Engineer: The target is a BON domain-containing protein from the Rhizobium/Agrobacterium group: MLGFPAFTGHDEPGRQGHSDAATRASVESALHAAADIEAGEITVSISGSYVILEGFVRRRADVERAIEIAEGVVGRGYVRGRLLRR

The starting binder is a nanobody, numbered sequentially along its chain: QVQLQESGGGLVQAGGSLRLSCAASGRSISEYSMGWFRQAPGKEREFVAAIISSGNIPYDADSVKGRFAISRDNAKNTVYLQMNSLKPEDTAVYYCAAADGVLAFQRNPSDAYWGQGTQVTVSS

Backbone model:
């Protein structure tokens, strides 16, 4: 069962740069836990308020699924996909 | 607008089990990430479990790991929390929640939709 870093602690002023790292970790965990896609060649990064998915997937449908999974974590409109088929 | 109604709470002996249900109306739960939270008297509301809108990818708090399991049934528009090996410290009001993305529950709880809660009391 996956933990969810965003819910496990309180941010303190001056100690926390964790929101981006926790967000990235949560998206990565969701992508790797998904049974219907192979996420091993997907890189997750944060740019401003957006989660960026880059890298490669095997099927066109996996592009859409990866975006949908990430949106389930961060919300619709906060994910940008730069995934290619190979 | 989604409306959420929890049920299944009650009094149970320590070591026992309960299954909470959260029936949704107005919108399909497939549009939301869904979560369970709880609040004991004098404490802040705490995260229990969540399940992502796309697929059945569950998350749970360390305090309930191995004991509770969230699931969803989109056909019945209902989310469940299976609670096993209950302890007195699990006593709380349990709330179902829906949001656009699981991070919304922490980022801005007022942007989430909340049920009215169901009481769970675990006696020793």
């Amino acid at each position: 069962m996956l933990g969810f870093p965003a819910f496990t602690g309180h941010d303190e002023p001056g100690r926390q740069g964790h929101s981006d790292a926790a967000t990235r970790a949560s998206v990565e965990s969701a992508l790797h836990a998904a049974a219907d896609i192979e996420a091993g060649e997907i890189t997750v990064s944060i740019s401003g308020s957006y989660v960026i998915l880059e890298g490669f997937v095997r099927r066109r449908a996996d592009v859409e699924r990866a975006i949908e999974i990430a949106e389930g974590v961060v919300g619709r409109g906060y994910v940008r996909g730069r995934l290619l088929r190979r | 607008q989604v409306q959420l109604q929890e049920s299944g709470g009650g009094l149970v002996q320590a070591g026992g089990s309960l299954r909470l249900s959260c029936a949704a109306s107005g919108r399909s739960i497939s549009e939301y990430s869904m979560g369970w939270f709880r609040q004991a008297p004098g404490k802040e509301r705490e995260f229990v479990a969540a399940i992502i809108s796309s697929g059945n990818i569950p998350y749970d708090a360390d305090s309930v790991k191995g004991r509770f399991a969230i699931s969803r049934d989109n056909a019945k528009n209902t989310v469940y929390l299976q609670m096993n090996s209950l302890k007195p410290e699990d006593t709380a009001v349990y709330y179902c929640a829906a949001a656009d993305g699981v991070l919304a529950f922490q980022r801005n709880p007022s942007d989430a939709y909340w049920g009215q809660g169901t009481q769970v009391t675990v006696s020793s």

Analyst: All structures and mutation effects here are inferred by computation, not measured.

Engineer: The first mutant changes the binder's isoleucine 57 to lysine in CDR2 and phenylalanine 105 to leucine in CDR3. Ile57 rests against target Ala30, Ala34 and Ile69, and Phe105 against target Phe7. Should it bind worse than the starting template?

Analyst: Yes, far worse by prediction, with no reliable placement. A charge on that nonpolar patch or the loss of an aromatic pairing could be responsible.

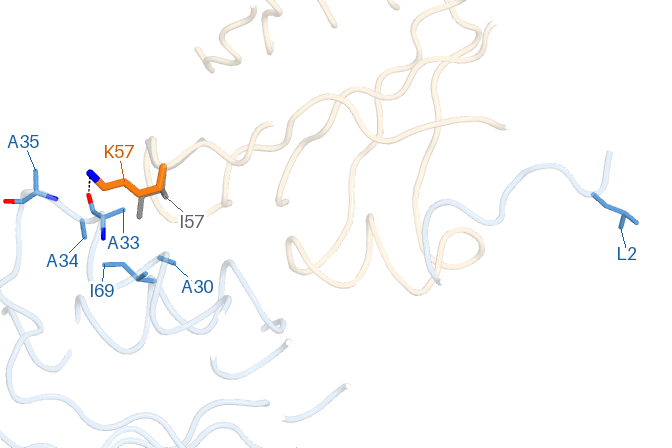
Isoleucine 57 to lysine near target Ala30, Ala34 and Ile69, with the old side chain gray, the new one orange and target residues blue. Only one of the repeated predictions is pictured each time, with dashes for its possible hydrogen bonds; the text counts only contacts that most of the models share.

Engineer: In CDR2, Gly55 grazes target Arg65 and Pro58 lies against target Met1. With glycine 55 to asparagine and proline 58 to tyrosine, is the complex more or less stable?

Analyst: Much less stable in the prediction, and its arrangement is uncertain. Both residues grow, which may crowd or reshape the loop.

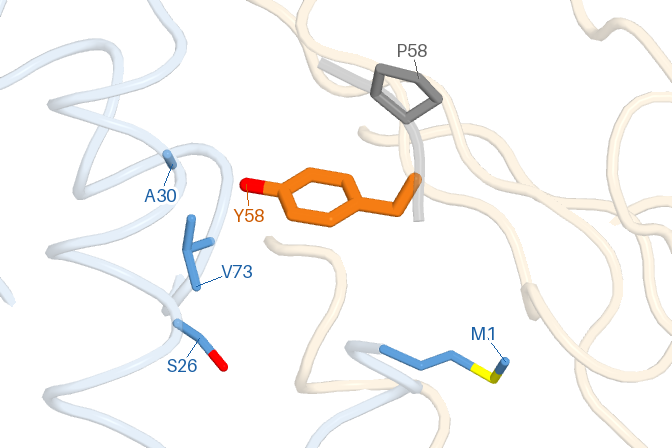
Proline 58 to tyrosine near target Met1, Ser26 and Ala30.

Engineer: Is isoleucine 57 to proline with phenylalanine 105 to isoleucine worth pursuing? The old residues touch the target's Ala30 patch and Phe7, respectively.

Analyst: No, predicted binding falls steeply, leaving no dependable structure. Proline constrains the backbone and the ring at 105 is gone again; either might matter.

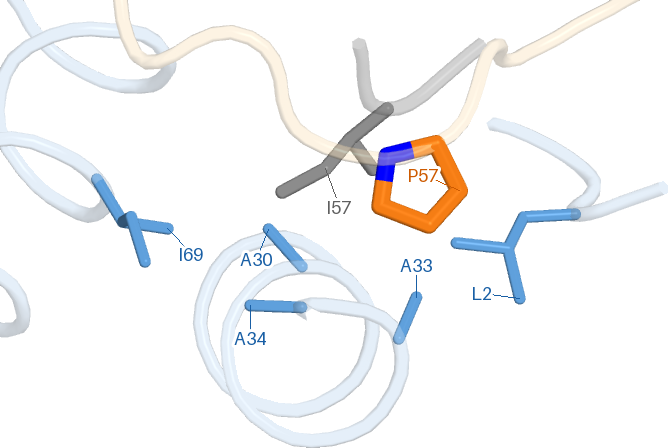
Isoleucine 57 to proline, overlaid on the template's pose, near target Ala30, Ala34 and Ile69.

Engineer: Ile52 in CDR2 touches target Gly72. Val102 in CDR3 contacts target Phe4 and Val73, with backbone hydrogen bonds to Gly72 and Val73. Is isoleucine 52 to methionine with valine 102 to threonine predicted to bind more strongly?

Analyst: No, far more weakly, and no placement is convincing. Threonine brings a hydroxyl to a greasy spot, while methionine may fit less snugly than branched isoleucine.

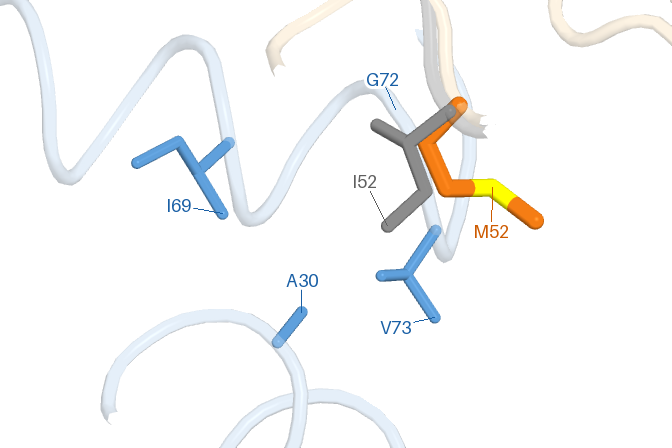
Isoleucine 52 to methionine, overlaid on the template's pose, near target Ile69, Gly72 and Val73.

Engineer: Do serine 54 to histidine and proline 58 to threonine weaken binding? Ser54 in CDR2 contacts target Glu68 and Ile69, and Pro58 target Met1.

Analyst: No, they strengthen predicted binding, giving a new template. His54's backbone hydrogen-bonds to target Arg65, while Thr58 makes no consistent contact. Binder Arg107 gains a hydrogen bond to target Thr23, though binder Phe47 and Leu103 lose target Phe7 and Phe4, respectively. CDR2 may settle better, but neither mutation can be credited alone.

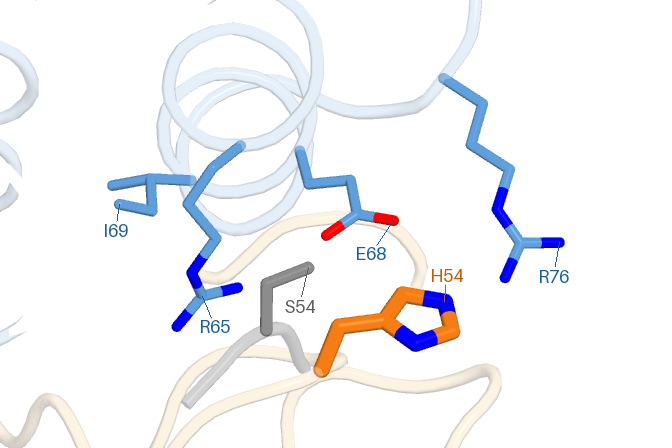
Serine 54 to histidine near target Arg65, Glu68 and Ile69.

Engineer: Glu31 in CDR1 only brushes target Arg76, and Asn56 in CDR2 has no lasting contact. Should glutamate 31 to tyrosine with asparagine 56 to glycine bind worse?

Analyst: No, it should bind better by prediction, and becomes the template. Tyr31 just brushes Arg76, and Gly56 target Arg65, while binder Phe47 regains target Phe7. These light contacts explain little; glycine may ease the loop's turn.

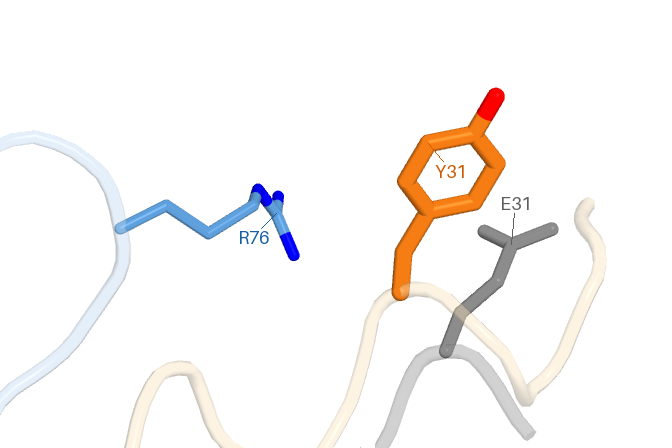
Glutamate 31 to tyrosine beside target Arg76.

Engineer: Tyr31 grazes target Arg76. Leu103 in CDR3 touches target Ser26 and Val73, sharing a backbone hydrogen bond with Val73. Would tyrosine 31 to phenylalanine and leucine 103 to methionine make the complex more or less stable?

Analyst: Less stable, as modelled. Phe31 still grazes Arg76. Met103 keeps Val73 but trades Ser26 for target Pro5 and Thr23, and binder Phe47 and Gln106 lose target Phe7. The longer chain may disturb that neighborhood, though the missing hydroxyl could contribute.

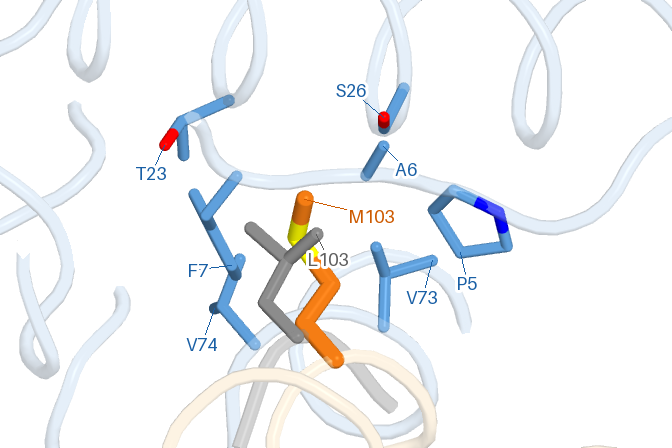
Leucine 103 to methionine among target Pro5, Thr23, Ser26 and Val73.

Engineer: Is arginine 27 to isoleucine with glycine 101 to asparagine worth pursuing? Arg27 in CDR1 has no regular contact, while Gly101 in CDR3 skims target Glu71 through Gly75.

Analyst: No, it is predicted to bind far worse, without a trustworthy structure. I suspect a side chain at 101 lacks room against the helix end, but the mutations aren't separated.

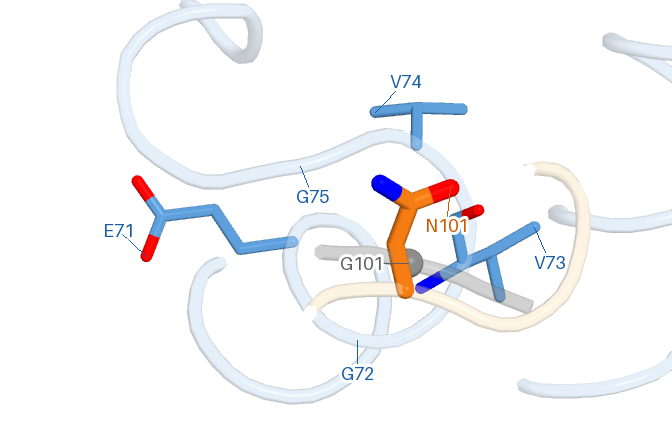
Glycine 101 to asparagine beside target Glu71 through Gly75.

Engineer: His54 now leans on target Glu68, and Thr58 shares a backbone hydrogen bond with target Leu2. Is reverting histidine 54 to serine and threonine 58 to proline predicted to bind more strongly?

Analyst: No, more weakly. Ser54 keeps Glu68 and hydrogen-bonds to target Arg65, and Pro58 keeps the Leu2 bond and touches target Met1. However, binder Phe47 loses target Phe7 and binder Tyr59 loses target Phe4. Those aromatic contacts may outweigh the gains.

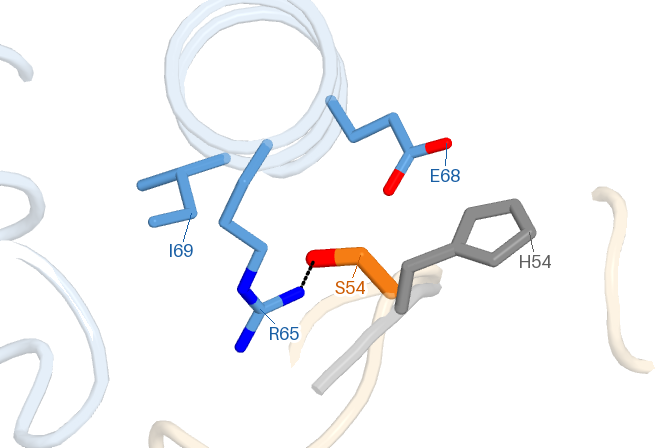
Histidine 54 to serine near target Arg65, Glu68 and Ile69.

Engineer: Do tyrosine 59 to glutamine and phenylalanine 105 to tyrosine weaken binding? Tyr59 in CDR2 lies against target Leu2 and Phe4, and Phe105 against target Phe7.

Analyst: Yes, severely in the prediction, and the binder cannot be placed reliably. Both mutations add polarity, which probably suits the target's hydrophobic N-terminal segment poorly.

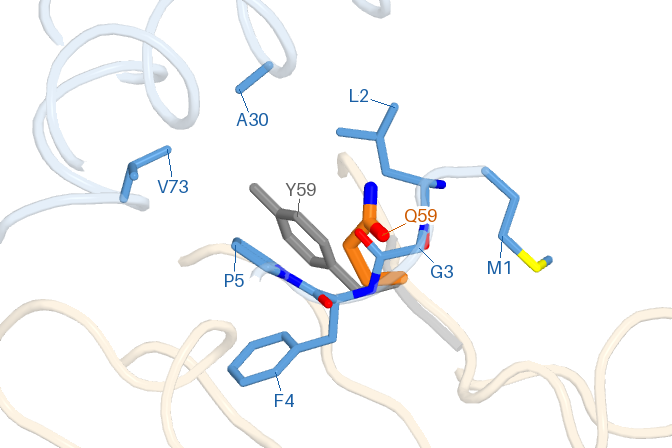
Tyrosine 59 to glutamine, overlaid on the template's pose, near target Leu2, Gly3 and Phe4.

Engineer: Should tyrosine 31 to glutamate with threonine 58 to proline bind worse? Tyr31 brushes target Arg76, and Thr58 has its backbone bond to target Leu2.

Analyst: Yes, predicted binding is worse, and the binder repositions. Glu31 finds no consistent partner, and Pro58 only grazes target Ala33. Binder Tyr59 leaves target Leu2 and Phe4 for Ser26, Ser29 and Ala30. Proline features in both weaker reversions, so it may make the N-terminal grip less secure.

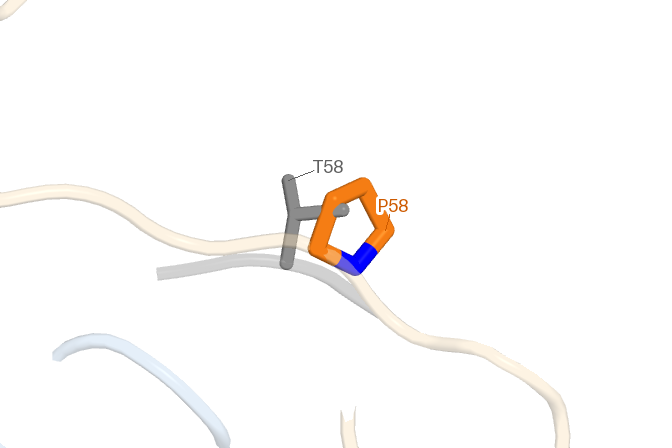
Threonine 58 to proline, with the old binder overlaid on the new pose and no target residue close enough to draw.

Engineer: Tyr31 grazes target Arg76, and Ile52 contacts target Ile69 and Gly72. With tyrosine 31 to tryptophan and isoleucine 52 to valine, is the complex more or less stable?

Analyst: Much less stable, by prediction. Trp31 lies more fully against Arg76, but Val52 keeps only Gly72. Losing Ile69 may leave a gap, although tryptophan's bulk could also cost something.

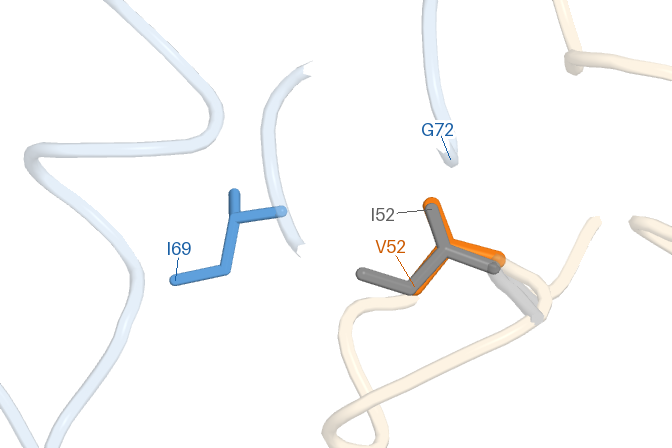
Isoleucine 52 to valine near target Ile69 and Gly72.

Engineer: Is isoleucine 57 to proline with arginine 107 to lysine worth pursuing? Ile57 covers target Ala30, Ala33 and Ala34, and Arg107 in CDR3 hydrogen-bonds to target Thr23.

Analyst: No, its predicted binding is worse. Pro57 keeps those alanines, and Lys107 bonds to target Ser19 as well as Thr23, while binder Leu103 loses target Ser26. The contacts don't clearly explain the drop; backbone strain from proline is possible.

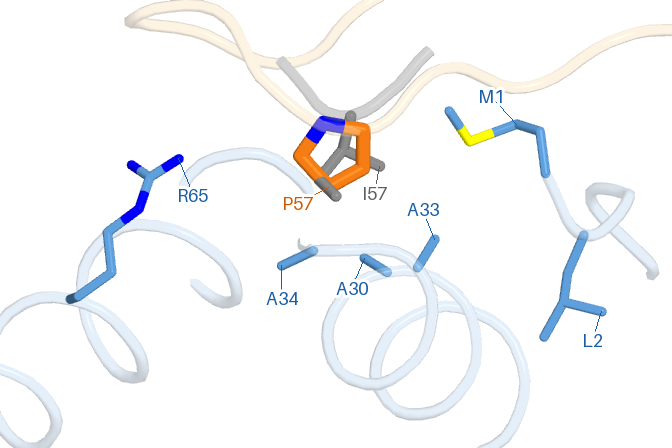
Isoleucine 57 to proline near target Ala30, Ala33 and Ala34.

Engineer: Ile57 covers those same alanines, and Thr58 bonds to target Leu2 through its backbone. Is isoleucine 57 to valine with threonine 58 to valine predicted to bind more strongly?

Analyst: Yes, and it becomes the template. Val57 retains target Ala30 and Ala34, Val58 keeps the Leu2 bond and touches target Met1, and binder Gly55's backbone hydrogen-bonds to target Arg65. Compact nonpolar side chains may let CDR2 seat more closely.

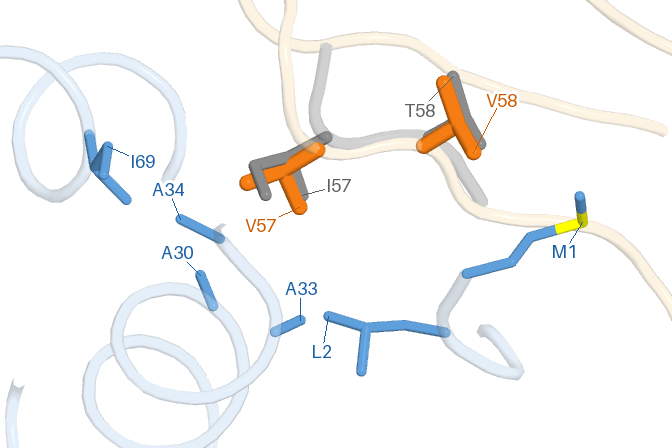
Isoleucine 57 to valine and threonine 58 to valine near target Met1, Leu2, Ala30 and Ala34.

Engineer: Asp100 in CDR3 touches target Gly75 and hydrogen-bonds to target Arg76's backbone. Val102 contacts target Phe4 and Val73, bonding to the Gly72 and Val73 backbone. Do aspartate 100 to histidine and valine 102 to glutamine weaken binding?

Analyst: Yes, drastically in the prediction, with no credible arrangement. Histidine removes a negative charge near Arg76, and glutamine is long and polar for a hydrophobic site. Either could disrupt the backbone pairing.

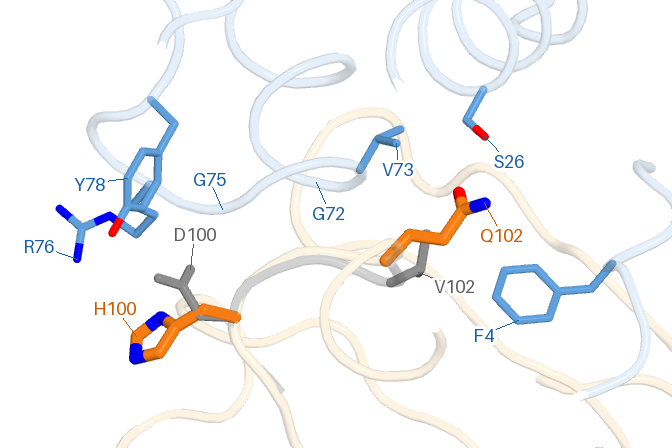
Aspartate 100 to histidine and valine 102 to glutamine, overlaid on the template's pose, near target Phe4, Val73 and Arg76.

Engineer: Should serine 28 to threonine with valine 58 to threonine bind worse? Ser28 in CDR1 has no persistent contact, while Val58 touches target Met1 and bonds to Leu2.

Analyst: No, predicted binding is about the same, so the template stays. Thr28 remains unengaged, and similarly shaped Thr58 keeps both interactions. This hints that Val57 contributed more to the earlier gain than Val58.

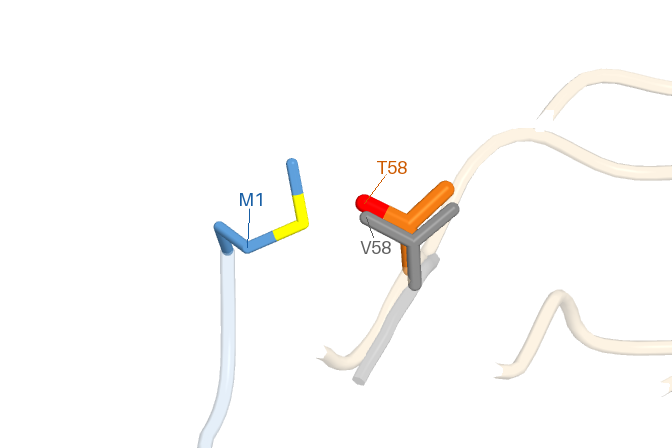
Valine 58 to threonine beside target Met1.

Engineer: Tyr31 now rests against target Arg76. Gln106 in CDR3 contacts target Phe4 and Phe7 and hydrogen-bonds to Pro5's backbone. Would tyrosine 31 to arginine and glutamine 106 to valine make the complex more or less stable?

Analyst: About equally stable, as modelled, and neither is kept. Arg31 lies against Arg76 despite their like charges, while binder Arg27 is no longer near it. Val106 keeps both phenylalanines without the hydrogen bond, suggesting that bond is dispensable.

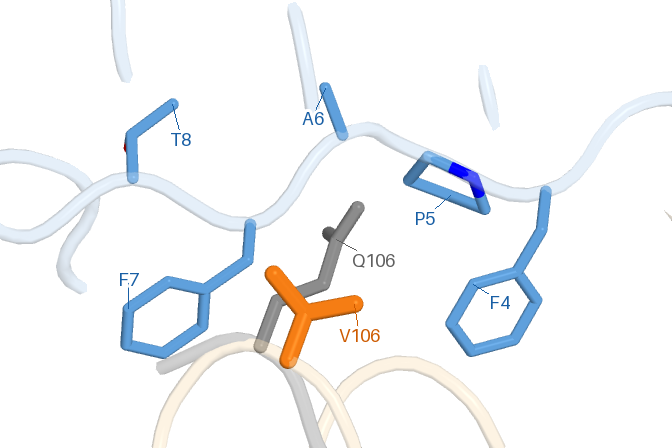
Glutamine 106 to valine near target Phe4, Pro5 and Phe7.

Engineer: Is glycine 56 to glutamate with valine 57 to glutamine worth pursuing? Gly56 skims target Ala34 and Arg65, and Val57 touches target Ala30 and Ala34.

Analyst: No, predicted binding is far worse, and the binder sits differently. Glu56 finds no stable partner, Gln57 meets target Ser29, Ala30 and Ala33, and binder Val58 loses target Met1. Larger polar side chains probably push CDR2 out of place.

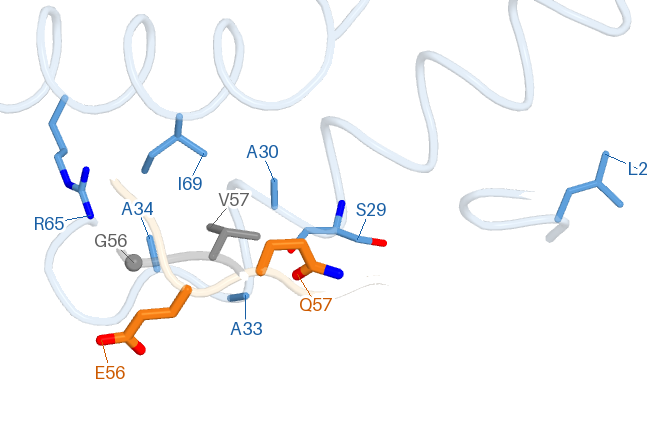
Glycine 56 to glutamate and valine 57 to glutamine near target Ala30, Ala34 and Arg65.

Engineer: Which design is best overall, and what does this target want?

Analyst: The best carries Tyr31, His54, Gly56, Val57 and Val58, and is predicted to bind far better than the start, with a confidently modelled interface: QVQLQESGGGLVQAGGSLRLSCAASGRSISYYSMGWFRQAPGKEREFVAAIISHGGVVYDADSVKGRFAISRDNAKNTVYLQMNSLKPEDTAVYYCAAADGVLAFQRNPSDAYWGQGTQVTVSS

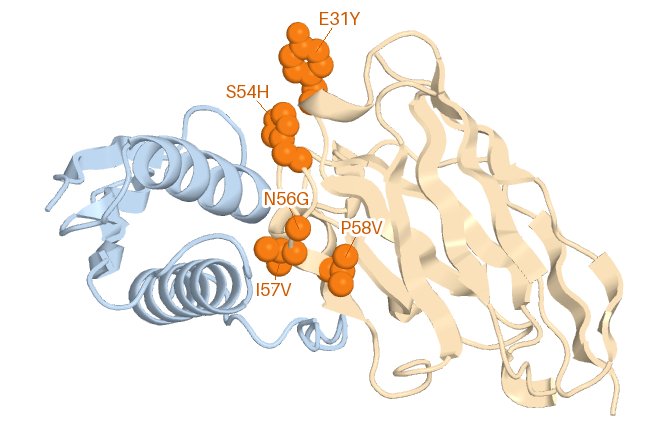
The final complex, with the target pale blue, the binder pale orange and side chains that differ from the start as orange spheres.

Analyst: Since mutations came in pairs, individual preferences remain inferences. In CDR3, the predictions favor Asp100 near target Arg76, a tiny Gly101, and hydrophobic Val102 and Leu103, whose backbones bond to the helix end around target Val73. Arg107 reaches target Ser19 and Thr23. Phe105 seems worth keeping, as every mutant replacing it fares far worse.

In CDR2, they favor Ile52 against target Ile69 and Gly72, His54 by target Glu68, glycines at 55 and 56, and compact, nonpolar Val57 on target Ala30 and Ala34. Valine or threonine at 58, Tyr59, and framework Phe47 and Asp60 hold the target's N-terminal segment. Positions 28, 31 and 106 allow some variation. The predictions disfavor polar or charged residues at 57 and 102, proline at 57 or 58, and added bulk at the glycines.